Client: An isoleucine in a loop of my target, a bacterial cysteine methyltransferase, meets both of the contacting helices of my 67-residue minibinder.

The target sequence is: MIARELILETVMRIPEGRVATYGQVARAAGLPGRARLVGKSLRGLGAESIVPWQRVLGAGGRISIPDAQTARLQRDLLQDEGVRFSGKRVLLAGQLWDEGLDD

The starting binder is: SREETIAAYEEQVGRLPLLEALKEDIMASMDETTEEGRERIRRFREDYERNAAREFAFIARLKAEIE

In silico complex, binder last:
Amino acid sequence: MIARELILETVMRIPEGRVATYGQVARAAGLPGRARLVGKSLRGLGAESIVPWQRVLGAGGRISIPDAQTARLQRDLLQDEGVRFSGKRVLLAGQLWDEGLDD
Amino acid sequence: SREETIAAYEEQVGRLPLLEALKEDIMASMDETTEEGRERIRRFREDYERNAAREFAFIARLKAEIE
Repeated sequence: MIARELILETVMRIPEGRVATYGQVARAAGLPGRARLVGKSLRGLGAESIVPWQRVLGAGGRISIPDAQTARLQRDLLQDEGVRFSGKRVLLAGQLWDEGLDD
Repeated sequence: SREETIAAYEEQVGRLPLLEALKEDIMASMDETTEEGRERIRRFREDYERNAAREFAFIARLKAEIE
């Protein structure tokens, strides 16, 4: 499979109510170090995609999408899934997907 | 613009066969003979169907706008 397909499949495996960082997704997809490619692949999806792009976050639980409308949608979708926030950041403790972590 | 809407529509529709194939691969990777595997399959299917309903509604809106 090409890199984009590996990334999309990986993101689809993130369970509802869990989140992952861009770097974590890259590692789980077999593309360590390719976090920017993960971001690029997800930006092409449109806001209402089957692929649960909302579950992918920047370092520290940051919603890093520059478009304000899309950033609000990401927050709203995550809150609907029961994901908890502290201020602008998702609380990663207890909510982080357990794949693609350090060896 | 209308041209941007047509491009968005074609991109969304064109991606659907890939996503269905990926869904099938993920489903096949889970063990339906165990209670844990059956629960993972159930949760994944429910999640996929909810996300798909949003995308199909979006696709329908794009198609109507192209009219």

Consultant: That is target I50. Binder helix 2 follows its loop, while helix 1 also lies against the target helix bearing E9, M12 and R13. All structures and outcomes here are computed, so statements about binding reflect predicted interface quality, with no experiment behind them.

Client: Call the best binder so far the parent. In helix 1, L19 rests against target I50 and V51. What does L19F do?

Consultant: It is predicted to destabilize the complex greatly. The ring touches target E48, I50 and V51, but the binder sits differently. In this parent, the extra bulk may be hard to accommodate without moving.

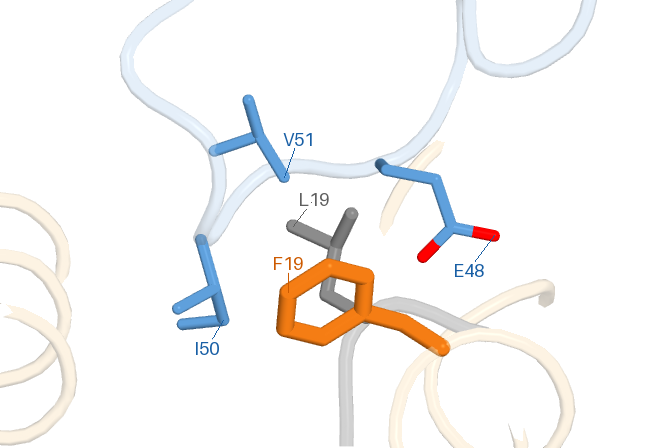
L19F near target E48, I50 and V51, with the old binder overlaid on the new pose, the old side chain gray, the new one orange and target residues blue. The close-ups each come from a single predicted structure, whose polar contacts are dashed; some don't hold up in repeat predictions, and the text doesn't count them.

Client: Next door, binder L18 leans on target E5. How does L18K fare?

Consultant: A sharp reduction in affinity is expected, and the mutant has no reliable placement. Lysine could in principle pair with glutamate, but leucine's nonpolar packing seems more useful here.

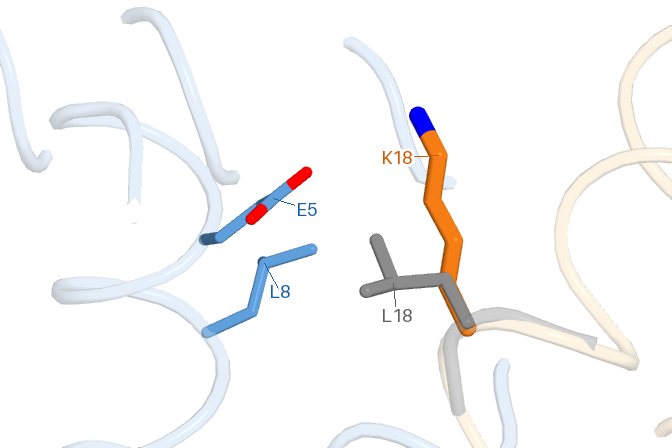
L18K overlaid on the earlier pose, beside target E5 and L8.

Client: What about L19K with Y48M? Binder L19 covers target I50 and V51, and Y48, in helix 2, meets target M12 and I50.

Consultant: Together they are predicted to destabilize the complex severely. No convincing arrangement emerges. A charge among nonpolar groups and the loss of an aromatic ring could each be costly, and their effects cannot be separated.

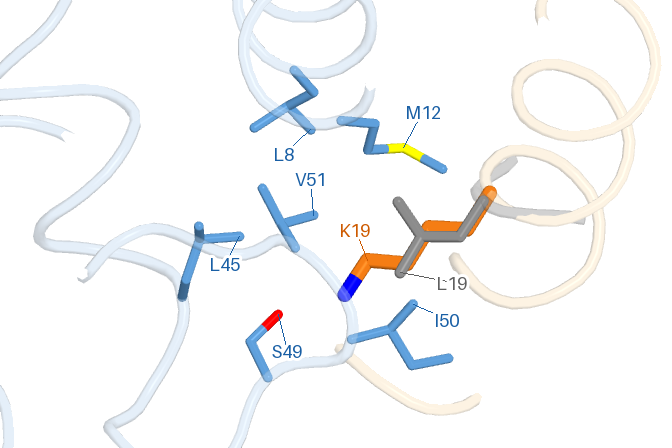
L19K on the earlier pose, among target residues including M12, I50 and V51.

Client: Binder I26, in helix 1, lies against target E9, M12 and R13. What happens with I26S?

Consultant: Affinity is expected to fall steeply, and the binder's position becomes uncertain. Small, polar serine probably cannot cover the methionine and the carbon stems of the charged residues as isoleucine does.

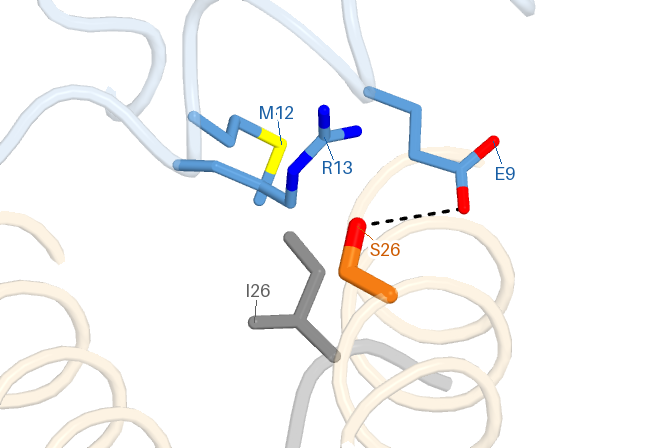
I26S with target E9, M12 and R13.

Client: Take L22M with N51P. Binder L22 nestles among target L8, E9 and M12, while binder N51 touches target I50 and hydrogen-bonds to its backbone.

Consultant: This mutant is predicted to destabilize the complex greatly, leaving no trustworthy docking. Proline may disrupt helix 2, and flexible methionine may fit less snugly in helix 1. Either could be responsible.

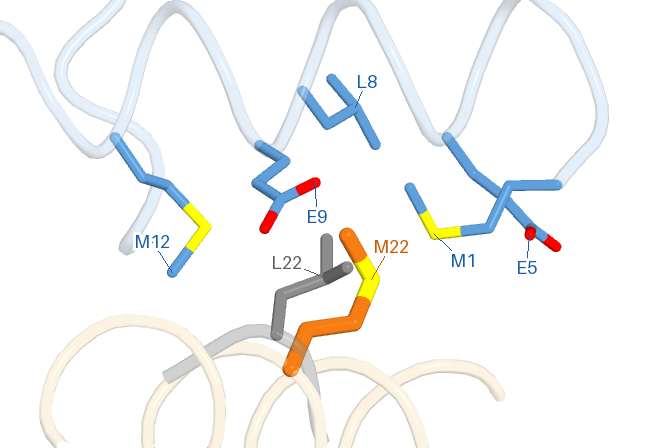
L22M on the earlier pose, near target L8, E9 and M12.

Client: Binder R61, in helix 2, forms a salt bridge with target E48. What does reversing the charge with R61E do?

Consultant: Predicted affinity is about the same, and the parent stays. The glutamate has no lasting target contact, and a backbone hydrogen bond between binder E55 and target E48 also goes. The bridge appears dispensable, perhaps because water competes for it.

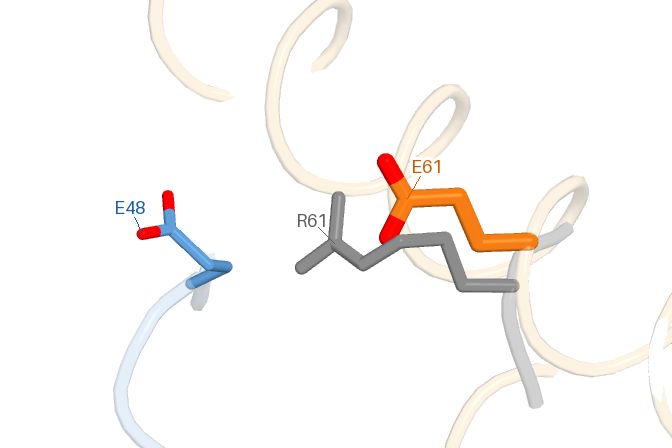
R61E beside target E48.

Client: And I26Y with R50N? Binder I26 contacts target E9, M12 and R13, and R50, in helix 2, pairs with target E16.

Consultant: The pair is expected to reduce affinity substantially, with no dependable binding geometry. Tyrosine may be too bulky, and asparagine cannot form the salt bridge, but the blame cannot be assigned to one.

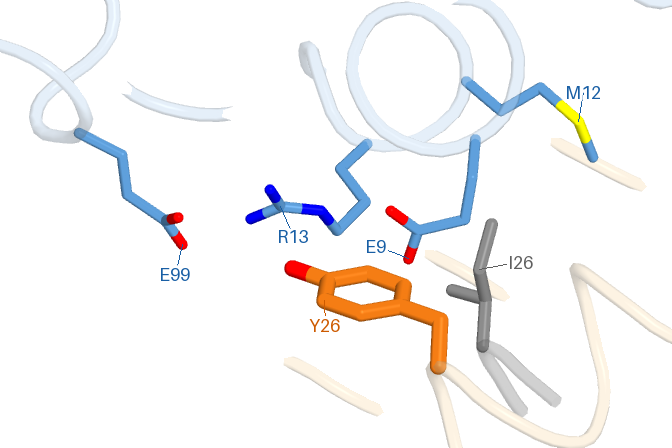
I26Y with target E9, M12, R13 and E99.

Client: E11D and D25R are both in helix 1. Binder E11 only grazes target G44, and binder D25 sits near target E9. What follows?

Consultant: They are predicted to stabilize the complex, and this mutant becomes the parent. Binder D11 still grazes G44, while R25 forms a salt bridge with E9. Turning repulsion into attraction is the likely benefit, though neither mutation is tested alone. It comes despite binder L19 losing target V51 and binder E55 losing its backbone bond to target E48.

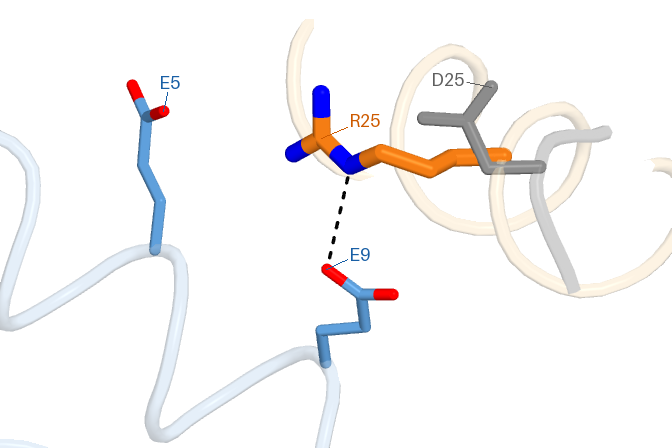
D25R near target E5 and E9.

Client: Further along helix 1, S29 hydrogen-bonds to target R13. What about S29A?

Consultant: A large destabilization of the complex is predicted. Alanine has only faint contact with target I2 and L6. Since the mutation removes just a hydroxyl, that hydrogen bond probably helps hold the helix in register.

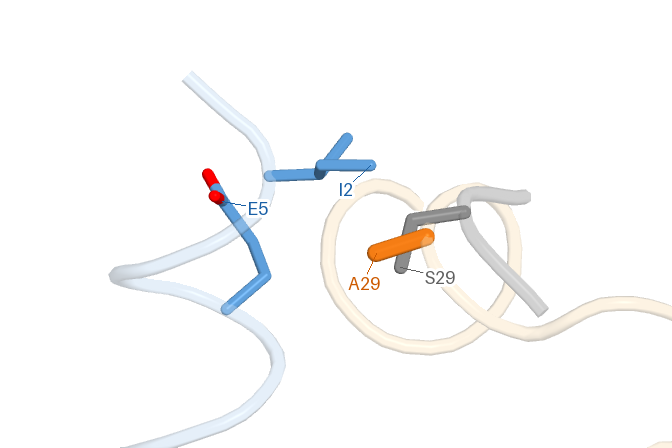
S29A near target I2 and E5, with the old binder overlaid on the new pose.

Client: Suppose L19V comes with S29L. Binder L19 now touches target I50, and binder S29 has its bond to target R13.

Consultant: That is expected to reduce affinity greatly, and the binder cannot be placed with confidence. Leucine cannot replace the hydrogen bond, which fits the alanine result, though valine's shorter reach may contribute.

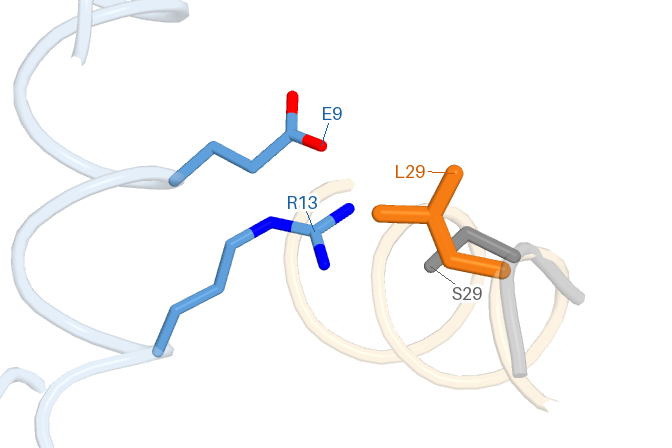
S29L on the earlier pose, beside target E9 and R13.

Client: With binder L19 resting on target I50, what does L19F do in the present parent?

Consultant: Here it is expected to enhance affinity, and it is carried forward. The ring spans target L45, I50 and V51, and binder E55 regains its backbone bond to target E48. Phenylalanine seems to fill this nonpolar patch more fully. Only E11D and D25R distinguish this mutant from the earlier L19F, so perhaps the new salt bridge steadies the binder enough to accept the ring.

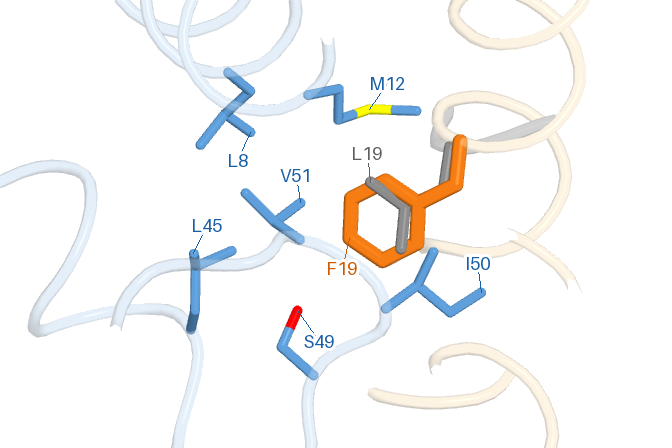
L19F among target residues including L45, I50 and V51.

Client: Binder R25 lies against target M1 and pairs with target E9. How does R25F compare?

Consultant: It is predicted to destabilize the complex. The ring touches both M1 and E9 but has no charge, which suggests that packing alone cannot replace the salt bridge.

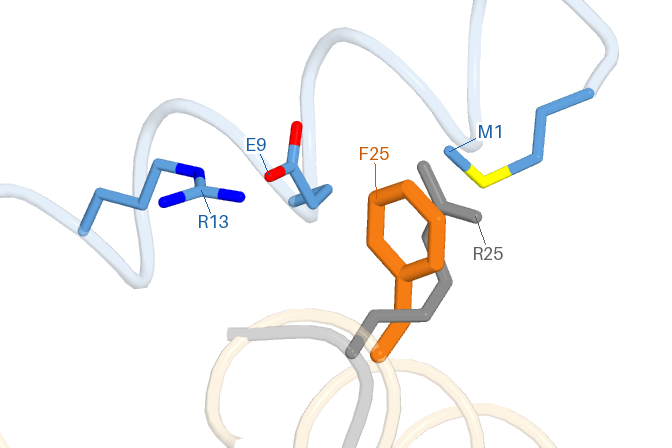
R25F with target M1, E9 and R13.

Client: Binder A8, early in helix 1, makes no consistent contact with the target. What comes of A8K?

Consultant: Enhanced affinity is predicted, making this the new parent. The lysine merely brushes target L45. Elsewhere, binder R54 settles against target E48 and S49 and hydrogen-bonds to target Q54. Binder R15 is no longer close to the like-charged target R4, although binder R15 and N51 lose their bonds to the backbone of target G44 and I50, respectively. The lysine's own contact does not explain the gain, which may be indirect.

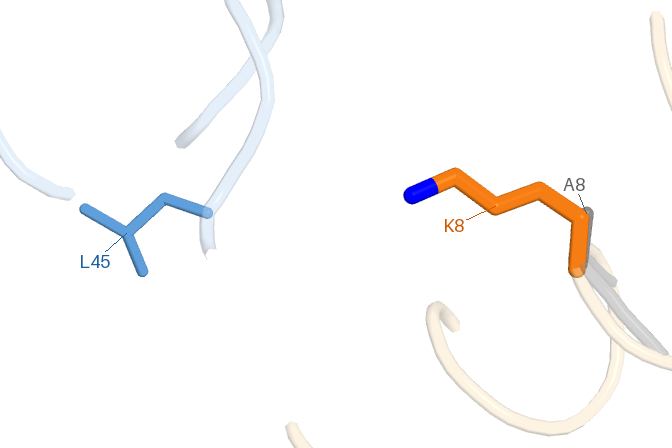
A8K beside target L45.

Client: Also in helix 1, R15 touches target L45 and hydrogen-bonds to its backbone. What about R15Y?

Consultant: This mutation is expected to reduce affinity. Tyrosine contacts target L45 and R4 and hydrogen-bonds to R4, and binder N51 recovers its bond to target I50. Those gains apparently fail to offset losing the L45 backbone bond, along with binder R54's packing and its bond to target Q54.

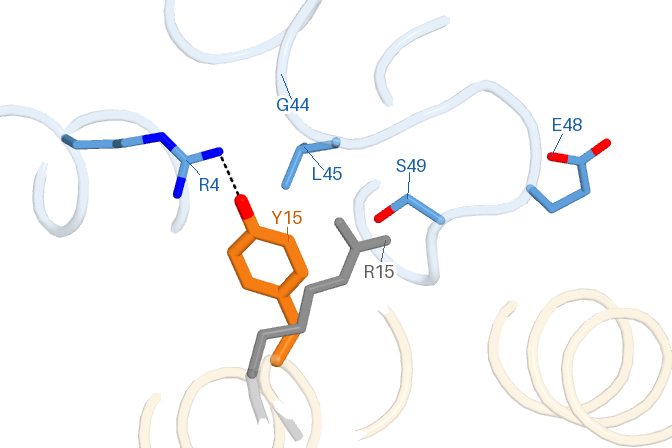
R15Y near target residues including R4, G44 and L45.

Client: Consider D47S with R54K in helix 2. Binder D47 pairs with target R55 but sits near target E16. Binder R54 lies along target E48 and S49, bonding to the S49 backbone and to Q54.

Consultant: The prediction is a much less stable complex. Serine scarcely reaches target E16 and R55, and lysine only skims target E48 and L77. Binder R15 and N51 regain their backbone bonds, but losing a salt bridge and arginine's branched hydrogen bonding probably outweighs that. Each mutation's share is unknown.

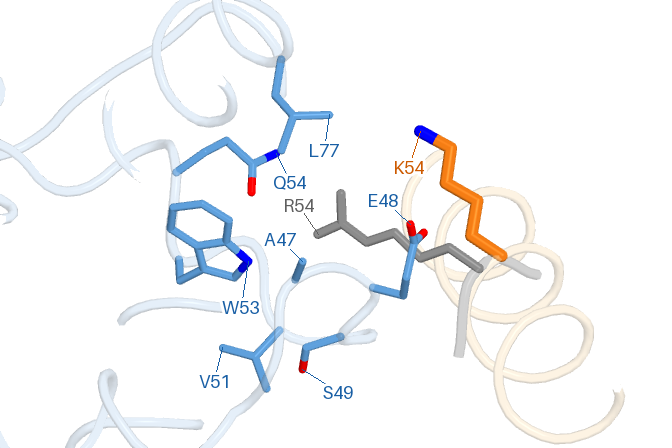
R54K with target residues including E48, S49, Q54 and L77.

Client: What of L22F with R25Y? Binder L22 sits among target L8, E9 and M12, and binder R25 contacts target M1 and E9.

Consultant: They are expected to reduce affinity sharply. The binder adopts another pose, with F22 on target L8, M12, I50 and V51, and Y25 on target E5. Crowding by the phenylalanine, loss of the E9 bridge, or both may drive the move.

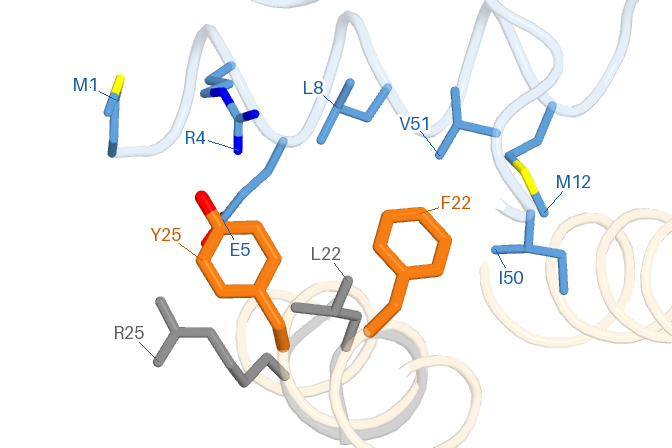
L22F and R25Y near target E5, L8, M12, I50 and V51, with the old binder overlaid on the new pose.

Client: How about F19Y with E55F? Binder F19 covers target L45, I50 and V51. Binder E55, in helix 2, touches target S49 and I50 and bonds to the I50 backbone.

Consultant: Predicted stability is essentially unchanged, so the parent is kept. Tyrosine retains I50 and V51 and hydrogen-bonds to S49, while the new phenylalanine rests on I50. Binder R15 and N51 regain backbone bonds as binder R54 loses its packing and its bond to target Q54. Gains and losses may cancel.

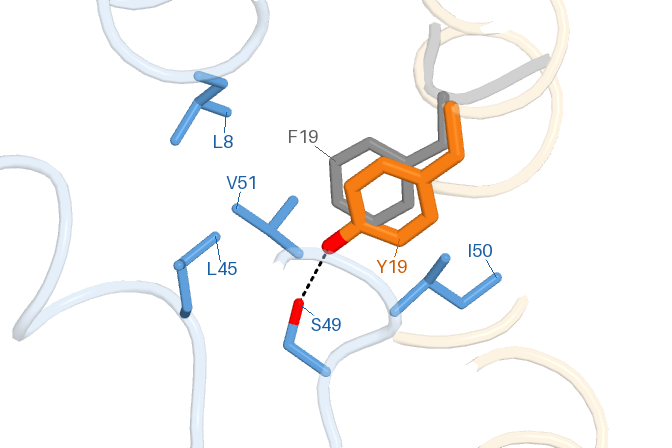
F19Y near target L45, S49, I50 and V51.

Client: What if F19L restores leucine where the binder's ring meets target L45, I50 and V51?

Consultant: The reversal is predicted to destabilize the complex. Leucine keeps I50 and V51 but misses L45. Binder E55 regains its backbone bond to target E48, yet binder R15 again approaches target R4, and binder R54 loses contacts. The ring's greater reach seems useful in this background.

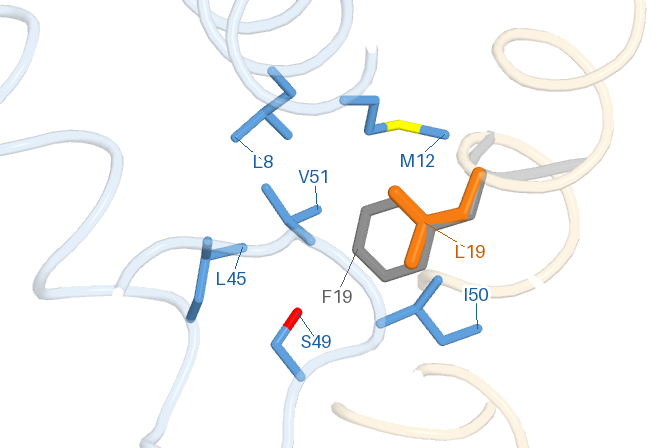
F19L among target residues including L45, I50 and V51.

Client: And R54H with F58N? Binder R54 engages target E48, S49 and Q54, while F58, a turn along helix 2, leans on target E48.

Consultant: A large reduction in affinity is expected. The binder shifts, leaving histidine just within reach of target E16, though asparagine still touches E48. Helix 1 gains contacts, including a bridge from R25 to target E5, but binder R15, L18 and L22 lose their packing against target L45, E5 and E9, respectively. One or both original residues probably help set the binder's orientation.

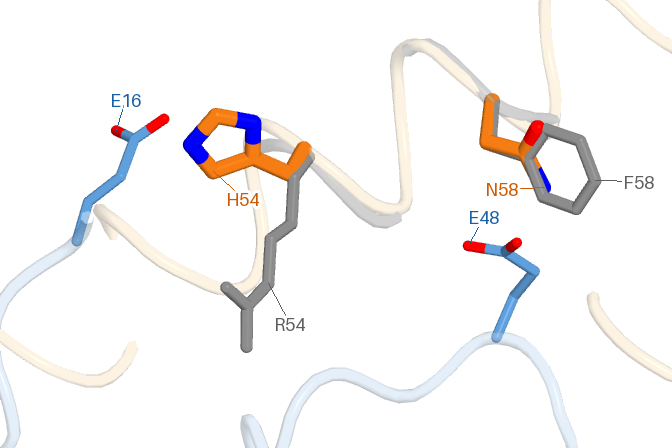
R54H and F58N near target E16 and E48, with the old binder overlaid on the new pose.

Client: Which design is best overall?

Consultant: It is the parent carrying A8K, E11D, L19F and D25R. Its interface is modelled with confidence, and its complex is predicted to be far more stable than the starting one.

Its sequence is: SREETIAKYEDQVGRLPLFEALKERIMASMDETTEEGRERIRRFREDYERNAAREFAFIARLKAEIE

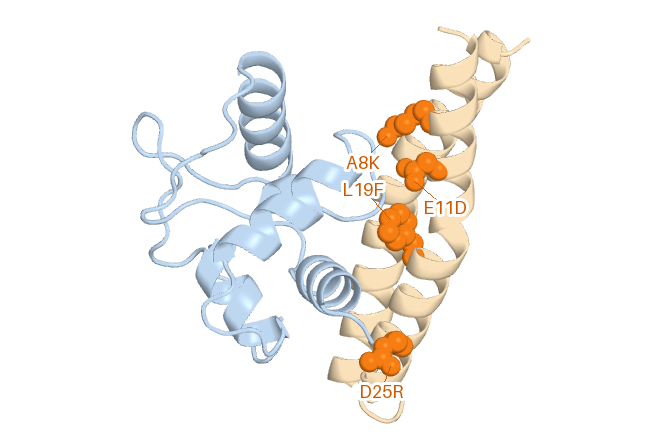
The whole final complex, with the target pale blue, the binder pale orange and side chains that differ from the start as orange spheres.

Client: So what does this target want from a binder?

Consultant: The predictions favor a nonpolar core. Binder L18, L22 and I26 follow the target helix from E5 to R13, and binder Y48 spans target M12 and I50. An aromatic ring at binder position 19 suits the patch around target I50, though phenylalanine is favored only in designs that also carry E11D and D25R.

Around that core, they favor matched polar groups: arginine at binder position 25 for target E9, a serine hydroxyl at 29 for target R13, and arginine at 15 for the backbone of target L45. Lysine at binder position 8 helps for unclear reasons. Binder D47, R54 and F58 look worth keeping, although the evidence for them, as for Y48, R50 and N51, comes from double mutants. Binder R61 tolerates charge reversal, and E55 can be replaced, at least alongside F19Y.

They disfavor lysine at binder position 18, a small polar residue at 26, and losing the hydroxyl at 29 or the positive charge at 25. Less directly, they warn against charge at 19, large rings at 22 or 26, and proline within helix 2. Because the same mutation can have opposite predicted effects in different parents, each preference needs judging in the binder that will carry it.